# Fitting a minibinder to the surface of B1L550

A surface that mixes hydrocarbon with charge poses a double problem: a binder must cover the nonpolar groups while leaving the polar ones with water or a new partner. This site on the protein with UniProt accession B1L550 is such a surface, with leucines and prolines among charged residues across its strands, helix and loops.

Target sequence: MRLPEELLERARDIHSEAPSHRIKLDRVGSFGLKVPVEFKGFLLLAEADVWVSLPEGRRGVDLSRQVEAIYELSNPPKDPFSLCREAAISLLEKLNYADSSGVSIRFDAPLQDGESLKYYGVEISSIASDEIINKIRVEILGMTACPCTAELIRAYKSSEIAATHTQRSLGILEVSTKAEHPDPDKLASIIERAMSSPLRTYTKRPDEGGLVIRSLSNARLAEDVVREMIHLFLEEFGHLPEDTHILAAVRSMESVHMHDIYAERSFSLDEIRKEISSH

The starting design is an 80-residue minibinder that meets the site with two helices.

Starting sequence: SKVEIRFEGDDPWAFRWALEFMRYMAKWYGAEVEYRIEGDRLTIKITGLPERIRRYLARLAEFLAERFGVEVEYTIEDKE

Here is the predicted structure of the unmutated complex.
């Protein structure tokens, strides 16, 4: 049933009223929208969140304007980084009572993996106010091999066999910066290079054997995977603004344990440089 | 309040993509969707969308047709 449109002229504009409790809100928006994006020649159906701040004197947000802002910019489909920034700016312009706006876009990024594709997780966001802050989180699985068990087995069978447990580990890099979003493929590469070996979508026995040998030859503690991720990040992205904030983490799904192992470090670029130079 | 989009071509991925997104948009607006797949032909009919969204879907359908090399036709009705 559709109500007569002339009622709109007589109804109160609830959203523009003052609320009973004058409390500002940090994020009011529409979450879990599906939007088309073009990423490196692939047409993807991404998931997006859009929001604005709400001042204490305004009762509600025009949620239909929020949704329209991102959809207007999503056709024709374009790269998710441009969509993210432009939508955040558009929200702040269209909803002029807000002090800030934000857009997040999530998708699985394809990577070439031999003759197949593999995927890694990407979430980008842009938060607009008097400036724009860009954030990217990349998650990719790799293989890790335990060095402690490898050393124990070496000691037992002194000359012949390198063996240890191997497992999938999730590597995470998250970057918050005033600069443009870092390239997600470069972040994914840093994570994979920090692992004992990459994971493949498809392997035949000779290739599978090679991955295992590589992982055994590059056994690393989860802690040292995080340290290596930081080292490689600084080599590639040390030029970013000094107040750029990074989180590097690994969650290892240990094959011989009932539970996961987790290691994490967060830092700003200026903080980590002082730490490294003091040693 | 009606839009009908008819794709013709041999691209099952494009059909699934278009159908998934257009059903999502219909759900968002509380619109009704009917669809039929007959060989190389996909027909999607949506009732209850605002004019702006009907035009949005028509433009997106043209983009998909160009992108994937399929044919598209559509009909937009402004009134019930």

All structures and effects on binding described here come from computational prediction, not from experiment. Each mutant is made from the best design so far, called the template, and compared with it.

## The faces of the two helices

The first mutant has valine in place of Met25, in the binder's first helix, and ranks about level with the template. Methionine lies against target Tyr71, which the shorter valine scarcely reaches. Small gains and losses elsewhere may balance out, and Met25 stays.

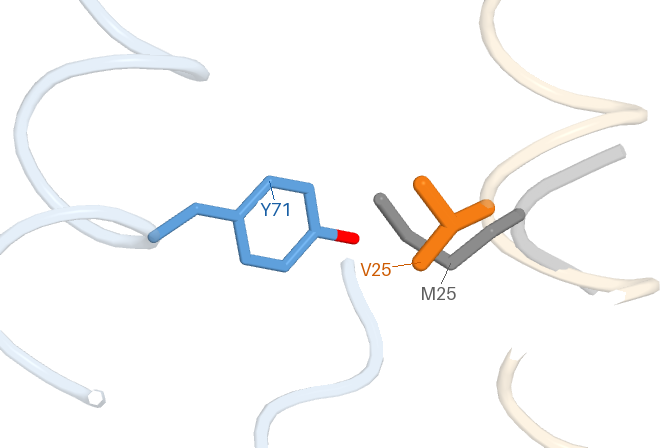
Valine in place of Met25 beside target Tyr71, with the old side chain gray, the new one orange and the target blue. In every panel, a dashed line is a polar contact in that particular model; some don't hold up in repeat predictions, and the text doesn't count them.

With tyrosine in place of Phe63, in the second helix, the design is predicted to bind far better. The ring keeps its contact with target Pro76 and Pro77, gives up Leu43, and now touches and hydrogen bonds to target Glu38. The likely advantage is that tyrosine covers the prolines while offering a hydroxyl to a nearby carboxylate. Binder Tyr24 also gains a hydrogen bond to target Tyr71. This mutant becomes the template.

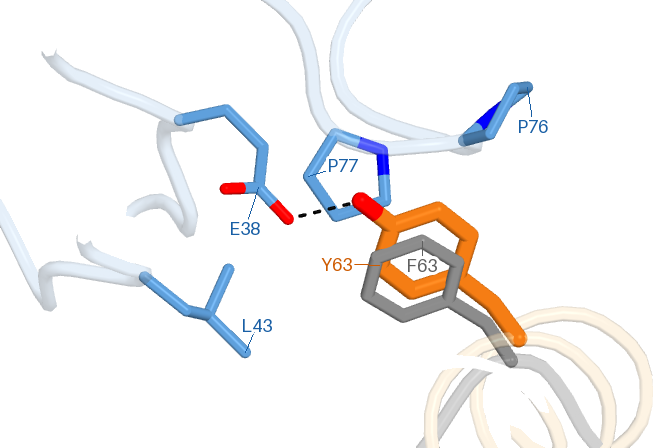
Tyrosine in place of Phe63, with target Glu38, Leu43, Pro76 and Pro77.

Aspartate in place of Tyr24 in the first helix, with histidine in place of Arg52 and lysine in place of Arg67 in the second, ranks far lower. In the template, Tyr24 covers target Leu33 and Lys34 and hydrogen bonds to the Lys34 backbone. Arg52 forms salt bridges with target Glu68 and Glu72, and Arg67 with target Glu38. The mutant cannot be placed reliably on the target, so its contacts are unknown and no single change can be blamed.

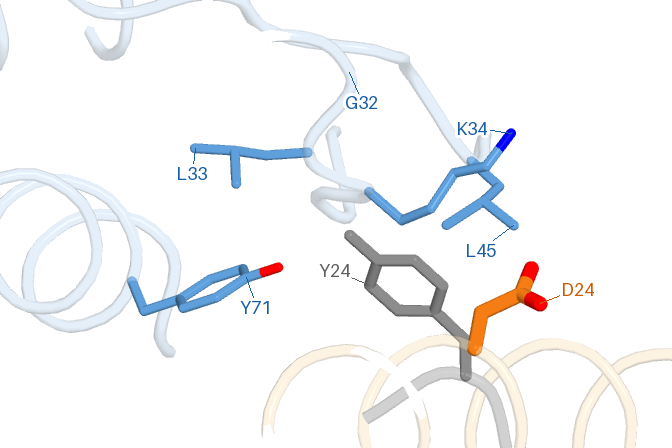
Aspartate in place of Tyr24, with target Gly32, Leu33, Lys34, Leu45 and Tyr71.

## Where the target's helix meets its loop

Aspartate in place of the binder's own Glu38, in its second strand, together with phenylalanine in place of Leu60, in the second helix, is expected to hurt. The strand position makes no stable contact in either form. Phe60 reaches target Pro36 as well as Pro77, but binder Tyr24 loses its bond to target Tyr71, and binder Arg52 its bridge to Glu72. The larger ring may gain local contact at a cost elsewhere. Neither change is kept.

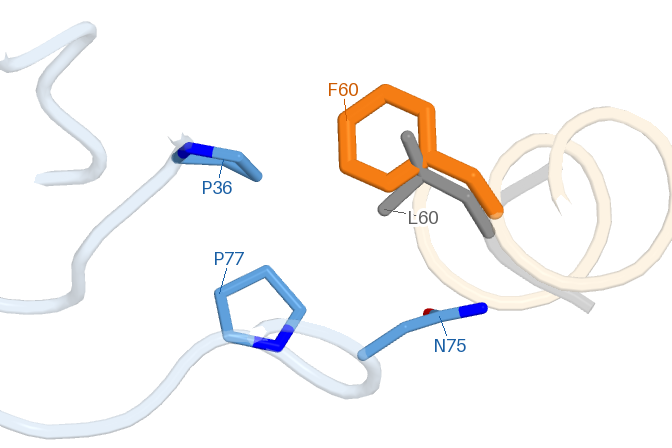
Phenylalanine in place of Leu60, with target Pro36, Asn75 and Pro77.

The next mutant carries glutamine in place of Lys27, tryptophan in place of Tyr56, phenylalanine in place of Leu60 and arginine in place of Thr75. It is predicted to bind worse. Positions 27, in the first helix, and 75, in the fourth strand, have no lasting hold on the target. In the second helix, Trp56 exchanges tyrosine's hydrogen bond to target Ser74 for one to the Tyr71 backbone, but no longer rests against Tyr71. Binder Glu20 and Phe21 also leave target Leu45, which may outweigh the wider reach of Phe60.

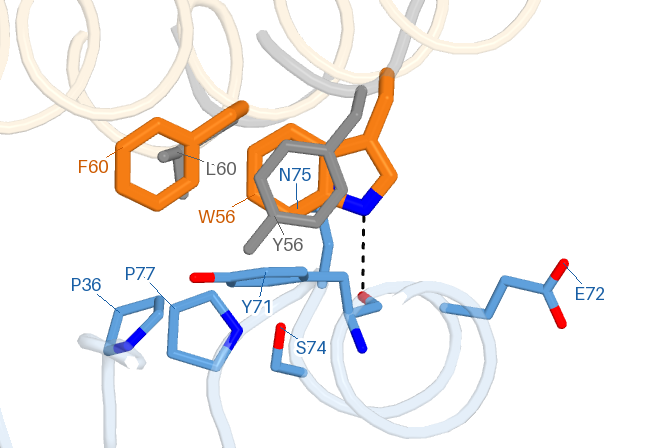
Tryptophan in place of Tyr56 and phenylalanine in place of Leu60, with target Pro36, Tyr71, Ser74, Asn75 and Pro77.

Combining glutamate in place of Tyr24, leucine in place of Met25, tryptophan in place of Tyr56 and isoleucine in place of Val70 leaves the ranking essentially unchanged. Glu24 touches target Lys34 but lacks tyrosine's hydrogen bonds. Leu25 and Trp56 both lie against target Tyr71, while Ile70, in a loop, stays outside the interface. New contacts from binder Phe21 to target Lys34 and Val35 may offset the lost ring. The template stands.

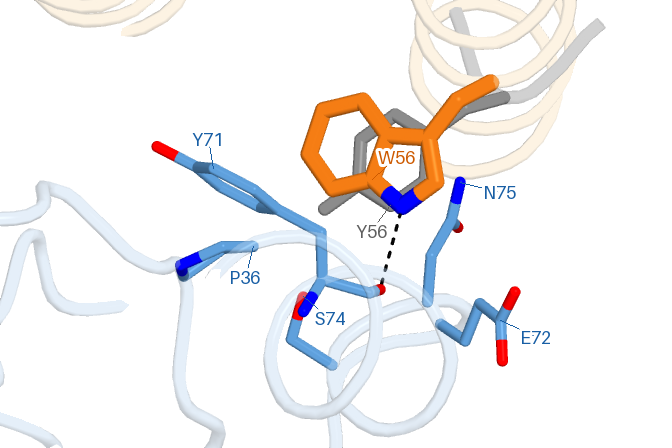
Tryptophan in place of Tyr56, with target Pro36, Tyr71, Glu72, Ser74 and Asn75.

A mutant with glutamine in place of Lys27, tyrosine in place of Trp28, glutamate in place of Thr47 and tryptophan in place of Tyr56 ranks higher. Tyr28, in the first helix, covers target Leu33 and Val67 as tryptophan did. Neither Gln27 nor Glu47, in the third strand, makes a stable contact. Trp56 lies against target Tyr71 and Asn75 and bonds to the Tyr71 backbone, a plausible fit for a broad ring with an NH donor. Yet it also appears in mutants that do not improve, so the credit belongs to the set. All four changes enter the template.

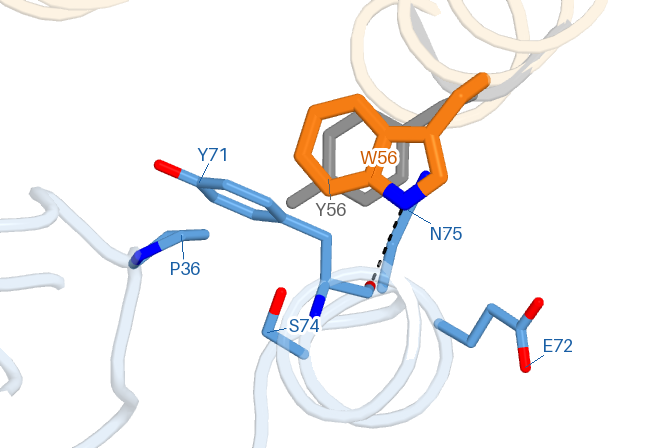
Tryptophan in place of Tyr56, shown among target Pro36, Tyr71, Glu72, Ser74 and Asn75.

## The binder's sheet and the helices against it

Aspartate in place of binder Glu38 and arginine in place of Thr75 are together expected to make little difference. Neither strand position engages the target, before or after, which fits the flat result. The pair is not carried forward.

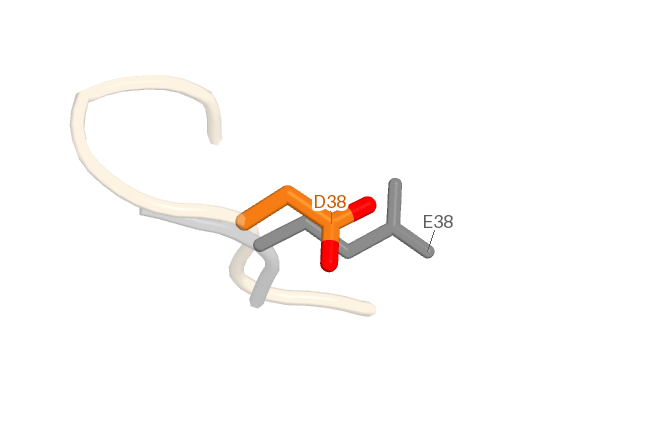
Aspartate in place of binder Glu38, with no target residue near enough to draw.

Predicted binding is far worse with phenylalanine in place of Glu20 and glutamate in place of Tyr24, both in the first helix. Phe20 touches target Leu45, as glutamate did. Glu24 loses target Leu33 and the hydrogen bonds to Lys34 and Tyr71, while binder Trp17 loses target Pro36 and its bond to the Leu43 backbone. Because Glu24 is tolerated in an earlier combination, the damage may reflect Phe20 or a different set of neighbours.

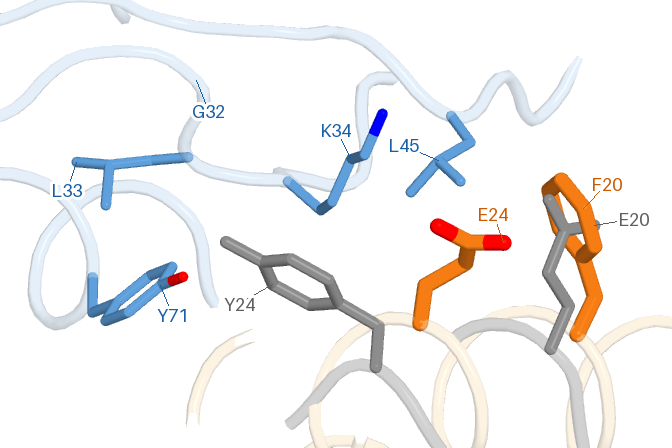
Phenylalanine in place of Glu20 and glutamate in place of Tyr24, with target Leu33, Lys34, Leu45 and Tyr71.

Leucine in place of Ile37, in the second strand, paired with arginine in place of Thr75, ranks about the same. Neither residue holds a contact with the target. A salt bridge appears between binder Glu80 and target Arg2 without evident benefit, and the template stays.

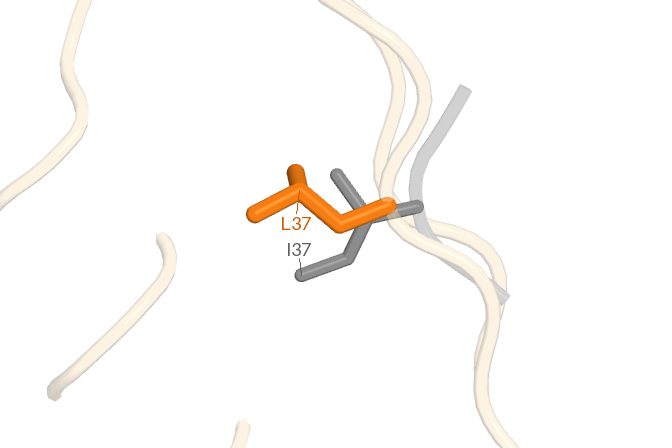
Leucine in place of Ile37, with no target residue near enough to draw.

A mutant with leucine in place of Ile37, phenylalanine in place of Leu60 and arginine in place of Thr75 is predicted to bind about as well as the template. Leu60 already meets target Asn75 and Pro77, and phenylalanine adds Pro36, while binder Glu20 leaves target Leu45. Only Phe60 separates this mutant from the previous one, so the ring appears roughly neutral here. Nothing is kept.

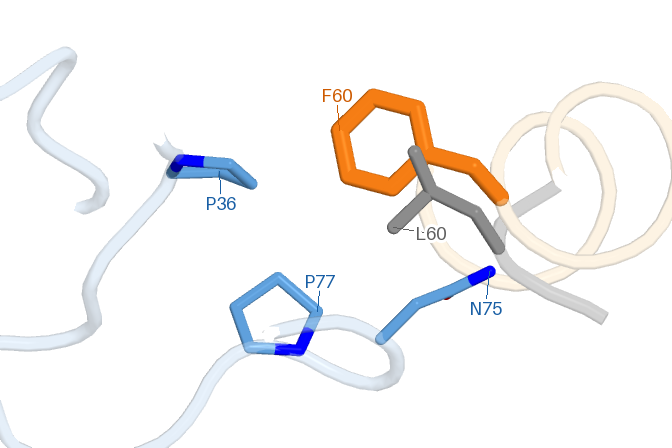
Phenylalanine in place of Leu60, beside target Pro36, Asn75 and Pro77.

Tyrosine in place of Trp13, leucine in place of Ile37 and phenylalanine in place of Leu60 are together expected to help slightly. Tyr13, in the first helix, grazes target Leu43, where tryptophan had no stable contact. Phe60 again spans target Pro36, Asn75 and Pro77, and binder Tyr63 gains Leu43. Fuller cover of this nonpolar patch may explain the small gain. Tyr13 is not isolated, since this mutant also lacks the previous one's Arg75. All three changes join the template.

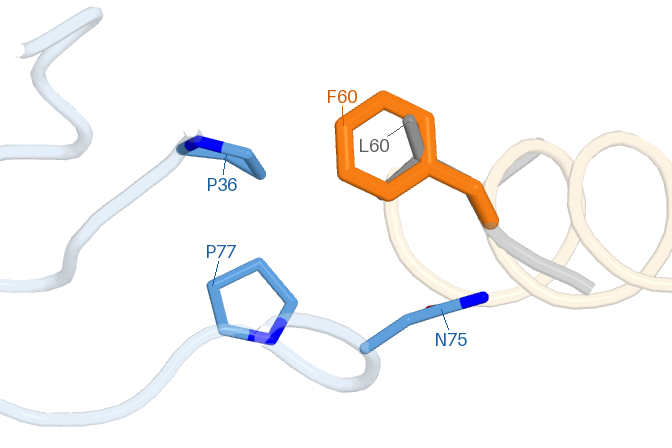
Phenylalanine in place of Leu60, shown with target Pro36, Asn75 and Pro77.

## The middle of the first helix

With tryptophan in place of Phe21, leucine in place of Tyr24 and serine in place of Arg59, the design ranks far lower. The binder shifts on the target. Trp21 leaves target Pro36 to lie along Leu43, Leu44 and Leu45, and binder Trp17 loses Pro36 and Leu43. Leu24 cannot supply tyrosine's hydrogen bonds, while position 59, in the second helix, only brushes target Asn75 in either form. Extra bulk at 21 and a lost anchor at 24 may jointly unseat the helix.

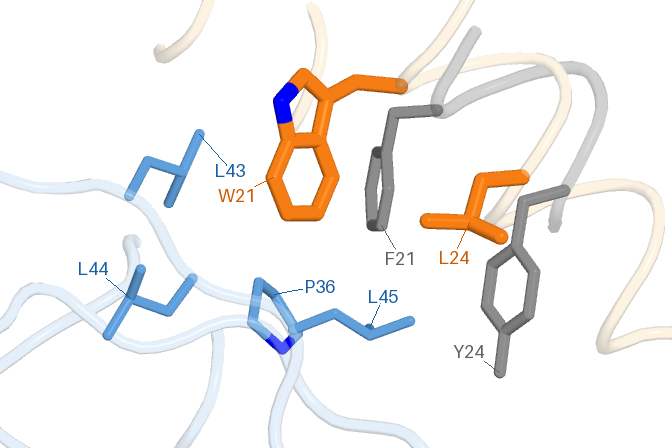
Tryptophan in place of Phe21 and leucine in place of Tyr24, with the old binder laid onto the new pose beside target Pro36, Leu43, Leu44 and Leu45.

Valine in place of Met25, made alone on the current template, is predicted to bind worse. Valine keeps no stable contact with target Tyr71, and binder Arg52 switches from target Glu68 to Glu72. The same change is neutral in the starting design, where binder Phe21 also touches Tyr71. It no longer does, so methionine's reach may now matter more. Met25 stays.

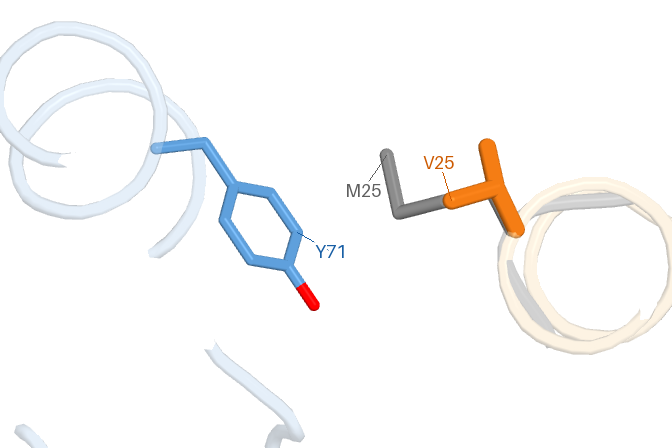
Valine in place of Met25, with target Tyr71.

## The whole interface

The best design overall carries Tyr13, Gln27, Tyr28, Leu37, Glu47, Trp56, Phe60 and Tyr63. It is predicted to bind far better than the start, with moderate confidence in the modelled interface.

Final sequence: SKVEIRFEGDDPYAFRWALEFMRYMAQYYGAEVEYRLEGDRLTIKIEGLPERIRRWLARFAEYLAERFGVEVEYTIEDKE

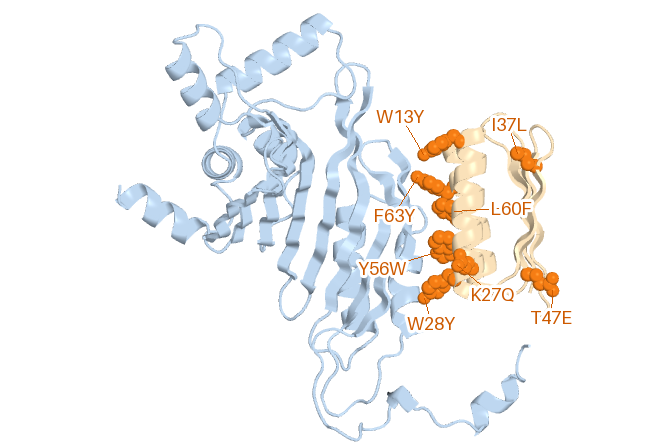
The final complex, with the target pale blue, the binder pale orange and the side chains that differ from the start as orange spheres.

The predictions favor aromatic side chains that cover nonpolar surface and also donate hydrogen bonds. The clearest case is binder Tyr63, between the target's loop prolines and Glu38. Binder Trp17 and Tyr24 play similar roles along the target's strands, as does Trp56 at target Tyr71. Binder Phe21, Met25, Tyr28 and Phe68 complete the nonpolar face, with leucine or phenylalanine at 60, while Arg52 and Arg67 pair with target Glu68 and Glu38.

The predictions disfavor shortening Met25 in the final setting, and replacing Tyr24 alongside bulkier residues at 20 or 21 or the loss of both interface arginines. Changes confined to the binder's strands are expected to offer little.